Biochemist: A leucine in a loop of our target, a CoA-binding protein from Campylobacterales, stands out at this site, offering both a greasy side chain and a backbone open to hydrogen bonding.

The target sequence is: MLNNSQSKTIVDIIKKCKNIAVVGLSPNQNKPSYEVSKYLQERGYEIFPVYPKKCVILGKESVSSIRKINENVDLVLMFRKGEFATELIDDISAKGIKNFWLQLGITNDNVRLLCEELGINFVQDACIKIEINKMEIDKQTANQ

The starting minibinder, 75 residues long, is: NMSEKEEEELFKRAVVAGQTAYFLTSEEEALREVEKVLGGESEVSRRLRERARELMADPGEVKRYFVENLYDDEE

In silico complex, binder last:
């Protein structure tokens, strides 16, 4: 585990969330945002692509902001530079979204503190695909 | 035969393919995944394998490479 203070939050998100808004989901299949999102979709998560240009990504039309997603969103997963989280937290709070995840290498400690105040579960500097694989390996080992 | 841009895109694809193994298992497993993408014994493949090995020697550099080169589509 990369961060013990995040382990329970990570497990809860993976087990309980279904509808994921992916901010910075590129249509370029060689990008980590696409690879990770496809992996999630294959495991039954519902992916809502958030991308500046209107196009079809993983079989869904993108929207330019999470504000334009009409469906319930359980998790916002971000593949943008950390300063973007500062702008995004207002939209997350306004929509009543309870889980916010900054992908591997991305941090924003000011947003972390805001999420604590707002009751939003926050993960940073972790890859959701890797964390799911860790859980699958641990379950496999426990069944031995 | 391959342009610098094409070579860079191939390298990016290879590094992304190794990501899960790198942070879950080991550098050696990651480099095996990188090799599957690069393939062959071409001069380009040899050069990119060496570059991947240098990058993957430091996890902090891998994370920085991701943030700086792979996450933002404004390029």
């Amino acid at each position: 585990m990369l961060n013990n203070s995040q382990s329970k939050t990570i497990v809860d998100i993976i087990k309980k969330c279904k509808n994921i808004a992916v901010v910075g989901l590129s249509p370029n299949q060689n990008k980590p945002s696409y690879e990770v999102s496809k992996y999630l979709q294959e495991r039954g998560y519902e992916i809502f692509p958030v991308y500046p240009k209107k196009c079809v990504i993983l079989g869904k039309e993108s929207v330019s902001s999470i504000r334009k997603i009409n469906e319930n969103v359980d998790l916002v997963l971000m593949f943008r530079k950390g300063e973007f989280a500062t702008e995004l937290i207002d939209d997350i709070s306004a929509k009543g979204i309870k889980n916010f995840w900054l992908q591997l290498g991305i941090t924003n400690d000011n947003v972390r503190l805001l999420c604590e105040e707002l009751g939003i579960n926050f993960v940073q500097d972790a890859c959701i695909k890797i964390e799911i694989n860790k859980m699958e390996i641990d379950k496999q080992t426990a069944n031995q | 035969n391959m342009s610098e841009k094409e070579e860079e895109e191939l390298f990016k694809r290879a590094v992304v393919a190794g990501q899960t193994a790198y942070f879950l298992t080991s550098e050696e497993e990651a480099l095996r995944e990188v090799e599957k993408v690069l393939g062959g014994e071409s001069e380009v493949s040899r050069r990119l394998r060496e570059r991947a090995r240098e990058l993957m020697a430091d996890p902090g550099e891998v994370k920085r490479y991701f943030v700086e080169n792979l996450y933002d589509d404004e390029e």

How do they meet?

Structural biologist: That leucine is L104, and the binder reaches it from helix 1, helix 4 and the C-terminal tail. Nothing here is measured in a lab: structures are computed, and each effect is judged by how a model rates the interface. Every round makes swaps in the best binder so far, the parent.

Biochemist: Round 1 makes F23->M, L24->E, V67->Q and Y71->V. What happens?

Structural biologist: It scores far below the parent. Binder F23, L24 and V67 originally rest against the target around I130, I137 and G105 respectively, while Y71 hydrogen bonds to the target's L104 backbone. The variant has no reliable pose. Losing rings and adding polarity probably spoils this packing, though no single swap can be blamed.

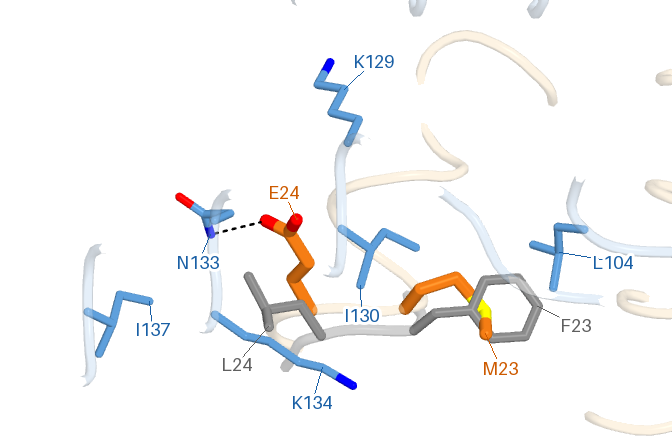
L24->E and F23->M near target L104, I130 and I137, with old side chains gray, new ones orange and target residues blue. Dashes in these pictures mark polar contacts in a single prediction; the text counts only contacts that most of the models share.

Biochemist: What about round 2, with E9->L, F23->L, F66->Y and V67->A?

Structural biologist: Computed binding drops sharply, and the model cannot place the binder with confidence. Leucine and alanine offer less surface where F23 meets target L104 and I130 and V67 meets target G105, which may matter. Tyrosine also adds a hydroxyl to the ring beside target P32.

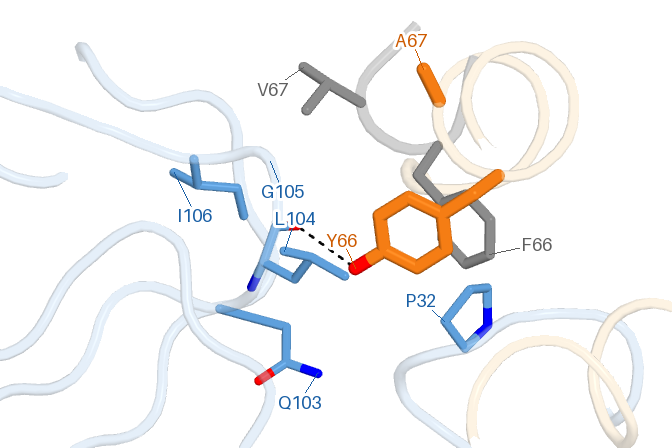
F66->Y and V67->A beside target P32, L104 and G105.

Biochemist: Round 3 pairs L70->Y with E74->I.

Structural biologist: That ranks far lower. Binder L70, on helix 4, lies against target P32, whereas E74 has no steady partner. Tyrosine may be too bulky at 70, but without a trustworthy pose that remains an inference.

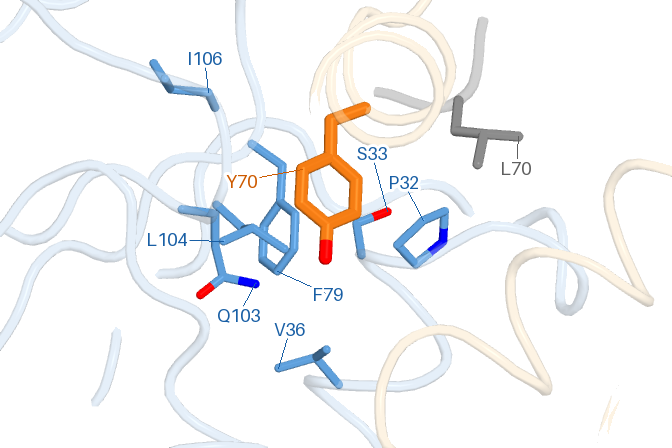
L70->Y laid onto the parent's pose, near target P32, V36 and F79.

Biochemist: And round 4: E9->P, L24->M, L70->I and D72->H?

Structural biologist: It is a much poorer predicted binder, with no settled placement. Proline could disrupt helix 1, and isoleucine changes the shape presented to target P32. The swap at 24 also alters a side chain facing target I137, so the causes stay entangled.

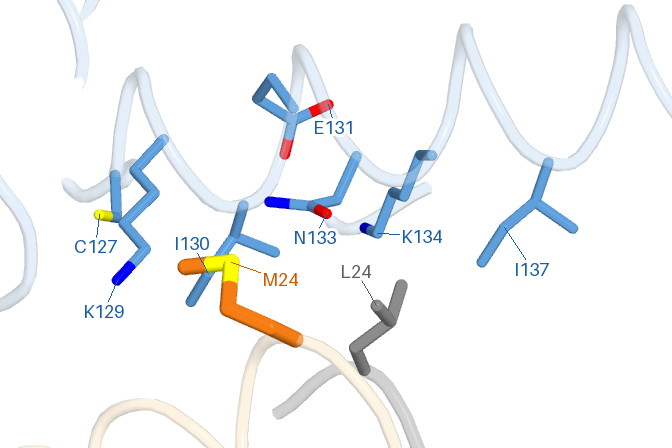
L24->M overlaid on the parent's pose, beside target N133, K134 and I137.

Biochemist: How do Q19->E and K63->L fare in round 5?

Structural biologist: They score far below the parent and leave the pose uncertain. Binder K63, on helix 4, forms a salt bridge with target D125, which leucine cannot do. Glutamate at 19 meanwhile puts a charge where glutamine touches target L104. Either could be costly.

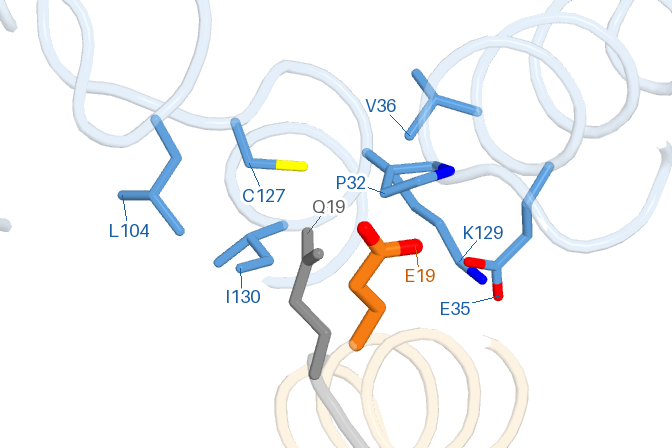
Q19->E laid onto the parent's pose, near target E35, L104 and I130.

Biochemist: Round 6 brings E9->W and K63->R.

Structural biologist: Computed binding goes down steeply, and no dependable pose emerges. Binder E9 only grazes target N28, but K63 fits along target L104 and G105 while reaching D125. Arginine keeps the charge, so its shape or the bulky tryptophan may be responsible.

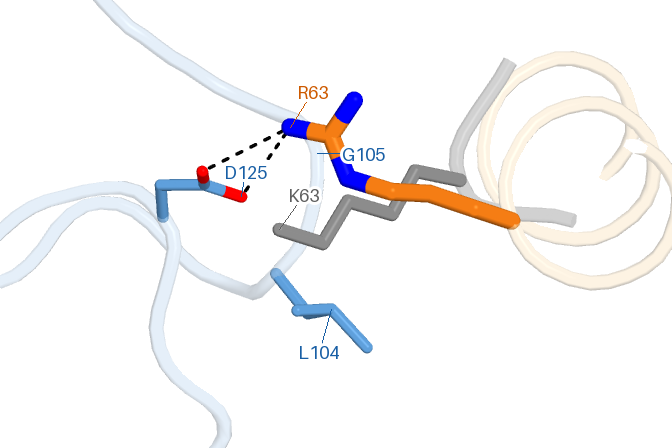
K63->R beside target L104, G105 and D125.

Biochemist: What do L24->F and F66->W do in round 7?

Structural biologist: The variant ranks lower. F24 keeps leucine's target partners, and W66 reaches beyond target P32 to L104 and C127, hydrogen bonding to the L104 backbone. But the pose shifts. Despite new hydrogen bonds from helix 1, binder K63 leaves target L104 and G105, and binder Y71 leaves target P32. Extra bulk seems to displace useful packing.

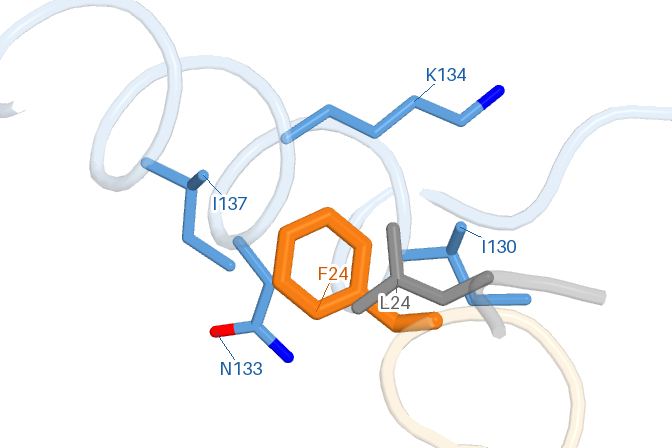
L24->F near target N133, K134 and I137.

Biochemist: Round 8 combines F66->L and D73->P.

Structural biologist: It scores above the parent and replaces it. In the tail, D73 touches only target Y51, while proline also contacts G24 and R80. L66 merely brushes target P32 and L104, and binder Q19 gains a hydrogen bond to target E35. Proline's rigid ring plausibly suits the tyrosine surface, though either swap could contribute.

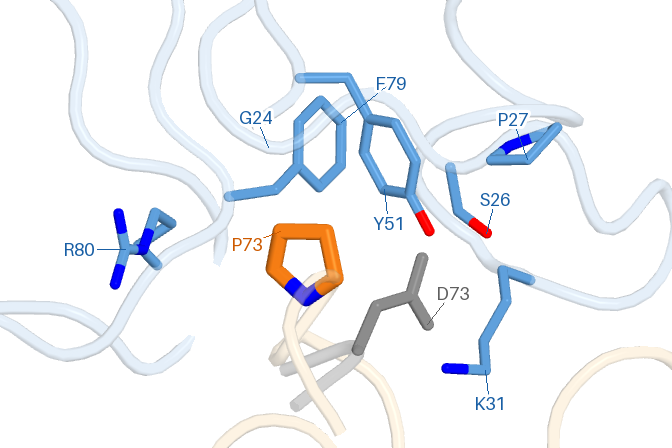
D73->P among target G24, Y51 and R80.

Biochemist: Round 9 has R13->E, V67->A, P73->I and E75->Y. How does it compare?

Structural biologist: It ranks far lower. I73 trades proline's partners for target K81, while Y75 settles against target P52 and R80. E13 still touches target N30. Target G105, however, loses binder K63 and is scarcely reached by A67, so a looser helix 4 may be part of the cost.

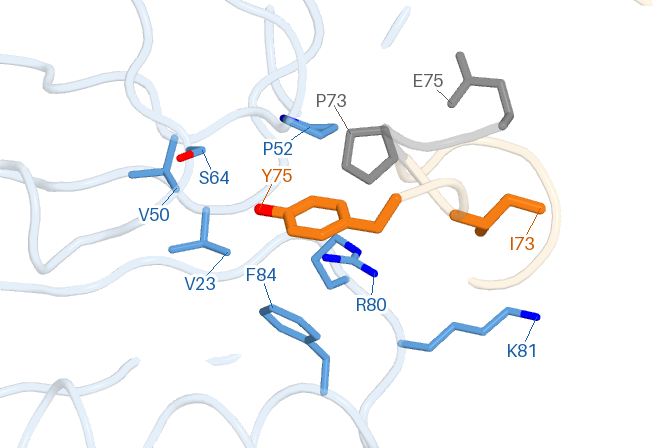
E75->Y and P73->I near target P52, R80 and K81, with the old binder laid onto the new pose.

Biochemist: And F23->V, L24->Y, K63->N and E74->W in round 10?

Structural biologist: That is a far poorer predicted binder, with no credible pose to inspect. Valine lacks the reach of F23 toward target L104 and I130, and asparagine cannot form the salt bridge to target D125. Both are plausible causes, but neither is isolated.

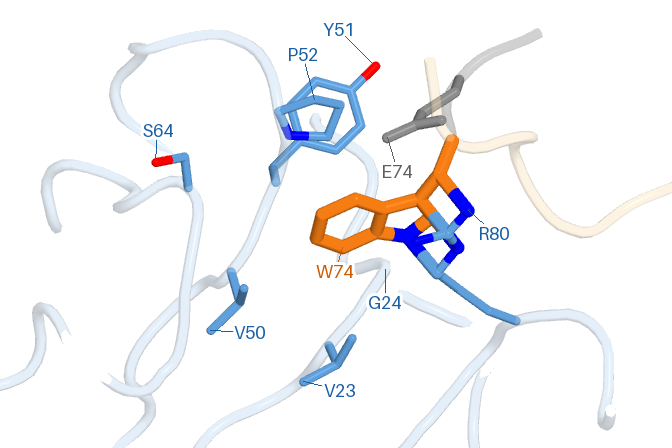
E74->W near target Y51, P52 and R80.

Biochemist: Round 11 makes D72->P and E74->D.

Structural biologist: Computed binding goes up, and this becomes the parent. Both old tail residues only skim the target. Now the P72 backbone hydrogen bonds to target K31, while D74 forms a salt bridge with that lysine and a hydrogen bond to target N28. Binder Q19 loses its bond to target E35. A stiffer tail may help position the shorter acid.

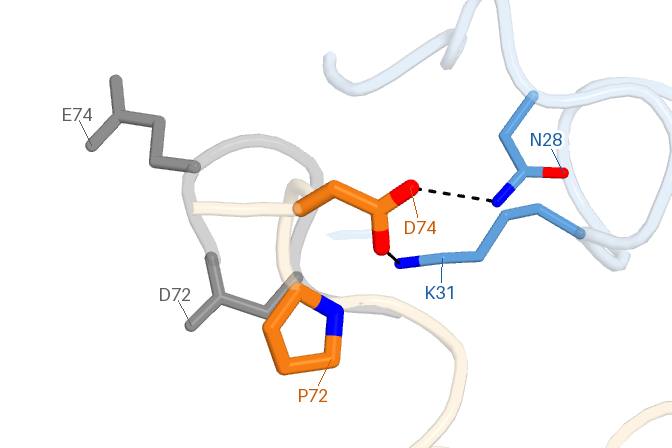
E74->D and D72->P beside target N28 and K31, with the old binder laid onto the new pose.

Biochemist: What comes of A30->G, P72->G, P73->D and D74->E in round 12?

Structural biologist: It ranks about level, so the parent stays. G72 makes a backbone hydrogen bond with target F79, D73 forms a salt bridge with target R80, and E74 keeps the bridge to target K31. Position 30 has no steady contact. The new polar links may offset the lost rigidity.

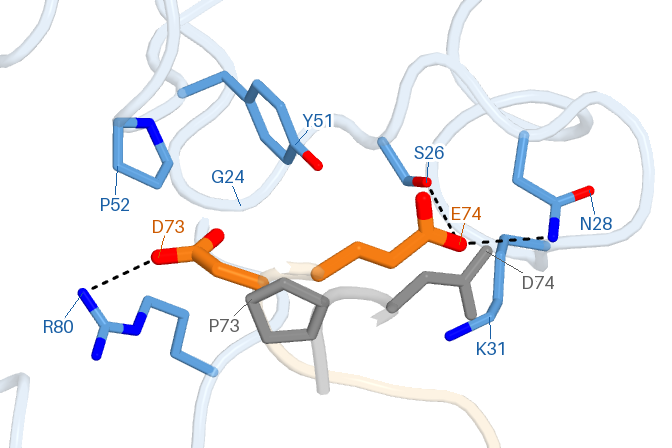
D74->E and P73->D near target K31, Y51 and R80.

Biochemist: Round 13 pairs F23->W with Y71->V.

Structural biologist: The pair scores far below the parent and cannot be placed reliably. Binder Y71 nestles against target P32, F79 and I106 while bonding to the L104 backbone. Valine has neither its reach nor its hydroxyl, and tryptophan at 23 might crowd target L104 and I130.

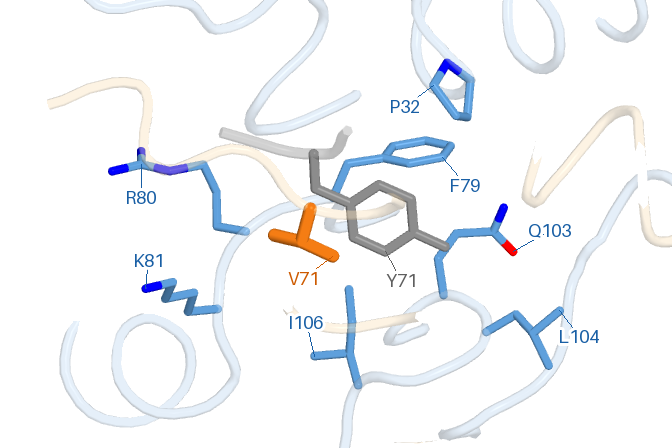
Y71->V among target P32, F79, L104 and I106.

Biochemist: How about L24->Y and V67->M, round 14?

Structural biologist: Computed binding falls a long way, with no convincing pose. Binder L24 lies along the target helix from I130 to I137, and V67 sits against target G105. Glycine lets a partner approach closely, so methionine may lack room; tyrosine could equally fit the helix poorly.

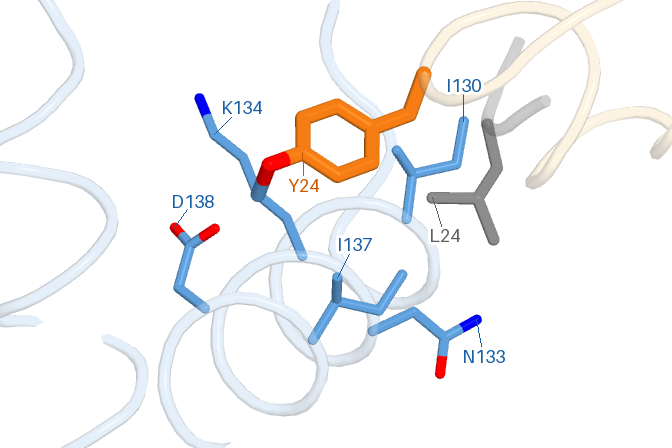
L24->Y beside target I130, N133, K134 and I137.

Biochemist: Round 15 brings L24->M and D74->L.

Structural biologist: Computed binding is about unchanged, and neither swap is kept. M24 touches target I130 and N133 but not K134 or I137, and binder F23 loses target I130. L74 exchanges aspartate's polar links for packing on target Y51, P52 and K53. Gains and losses may cancel.

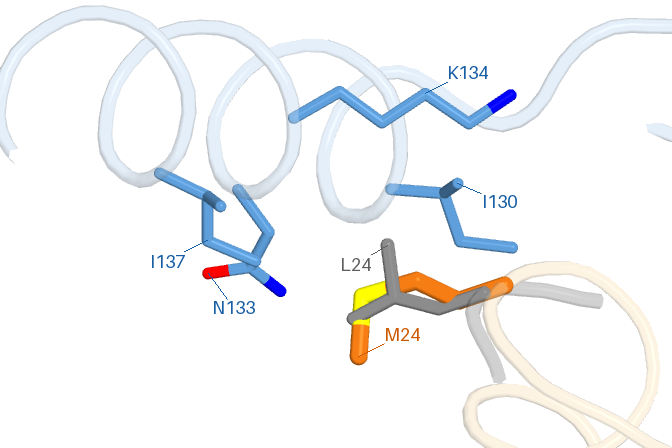
L24->M near target I130, N133, K134 and I137.

Biochemist: And round 16, V16->Q with P73->Y?

Structural biologist: It scores about even with the parent, which stays. Q16, on helix 1, keeps target P32 and adds hydrogen bonds to E35 and the N30 backbone. Y73 spreads from target Y51 to G24, P52 and R80, while binder R13 loses target N30. The contacts don't explain the lack of gain.

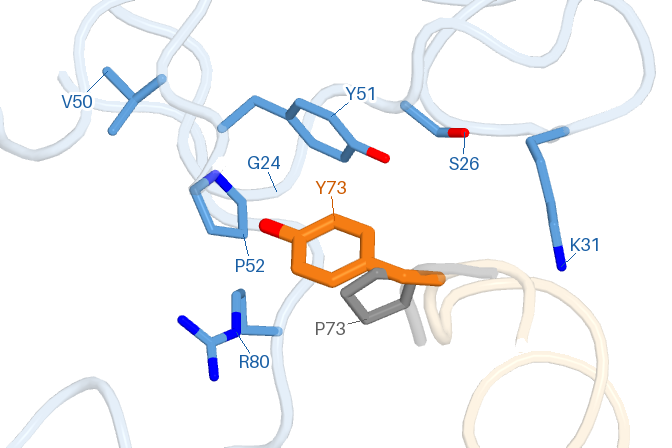
P73->Y among target G24, Y51, P52 and R80.

Biochemist: Round 17 makes T20->A and K63->R.

Structural biologist: It ranks far lower. R63 retains the salt bridge to target D125 but leaves L104, and A20 loses a faint contact with target K129. Binder F23 and L24 also slip from target I130 and N133 respectively. Charge alone may not suffice at 63, although arginine never appears without another swap.

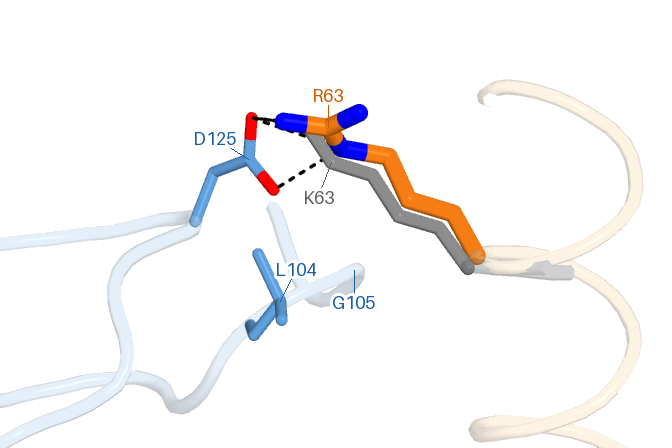
K63->R near target L104, G105 and D125.

Biochemist: What of K12->G, Q19->T, T25->Y and E41->D in round 18?

Structural biologist: It is a better predicted binder and becomes the parent. On helix 1, Y25 reaches target I137, where threonine has no steady contact. T19 remains peripheral, and positions 12 and 41 have no stable partners. Binder P73 gains target P52, and D74 trades its bond to target N28 for a backbone hydrogen bond with Y51. Covering the isoleucine may help, but the swaps share the credit.

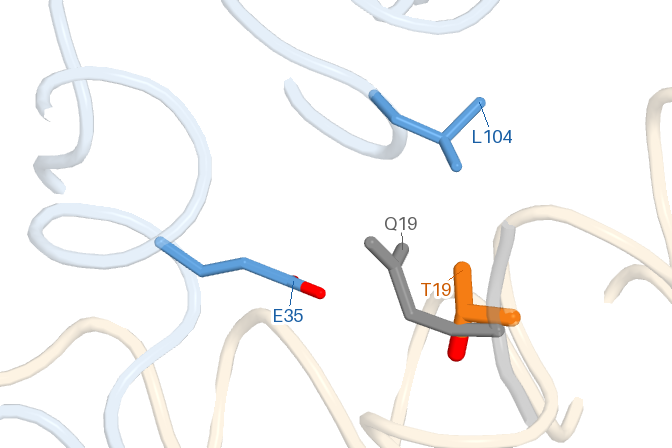
Q19->T beside target E35 and L104.

Biochemist: Which design is best overall?

Structural biologist: That one, which ranks far above the start and has a confidently predicted interface. It carries K12->G, Q19->T, T25->Y, E41->D, F66->L, D72->P, D73->P and E74->D.

Its sequence is: NMSEKEEEELFGRAVVAGTTAYFLYSEEEALREVEKVLGGDSEVSRRLRERARELMADPGEVKRYLVENLYPPDE

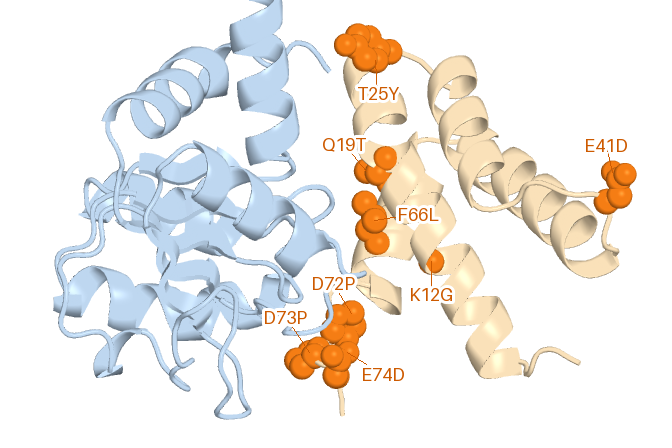
The final complex, with the target pale blue, the binder pale orange and side chains that differ from the start as orange spheres.

Biochemist: So what does this target want from a binder?

Structural biologist: The predictions favor a snug, largely hydrophobic fit around target L104. On the binder, that means phenylalanine at 23, valine at 67 against target G105, leucine at 70 against target P32, and tyrosine at 71 for both packing and hydrogen bonding. Lysine at 63 pairs with target D125, while leucine at 24 and tyrosine at 25 cover target I137.

The tail is more tolerant. Prolines at 72 and 73, with aspartate at 74 facing target K31, are favored, though several alternatives rank level. Since the swaps come in groups, the warnings are inferences: avoid resizing 23 or 67, putting rings at 24 or 70, shrinking 71, or replacing lysine at 63, even with arginine. Added contacts appear to raise computed binding only when that central packing survives.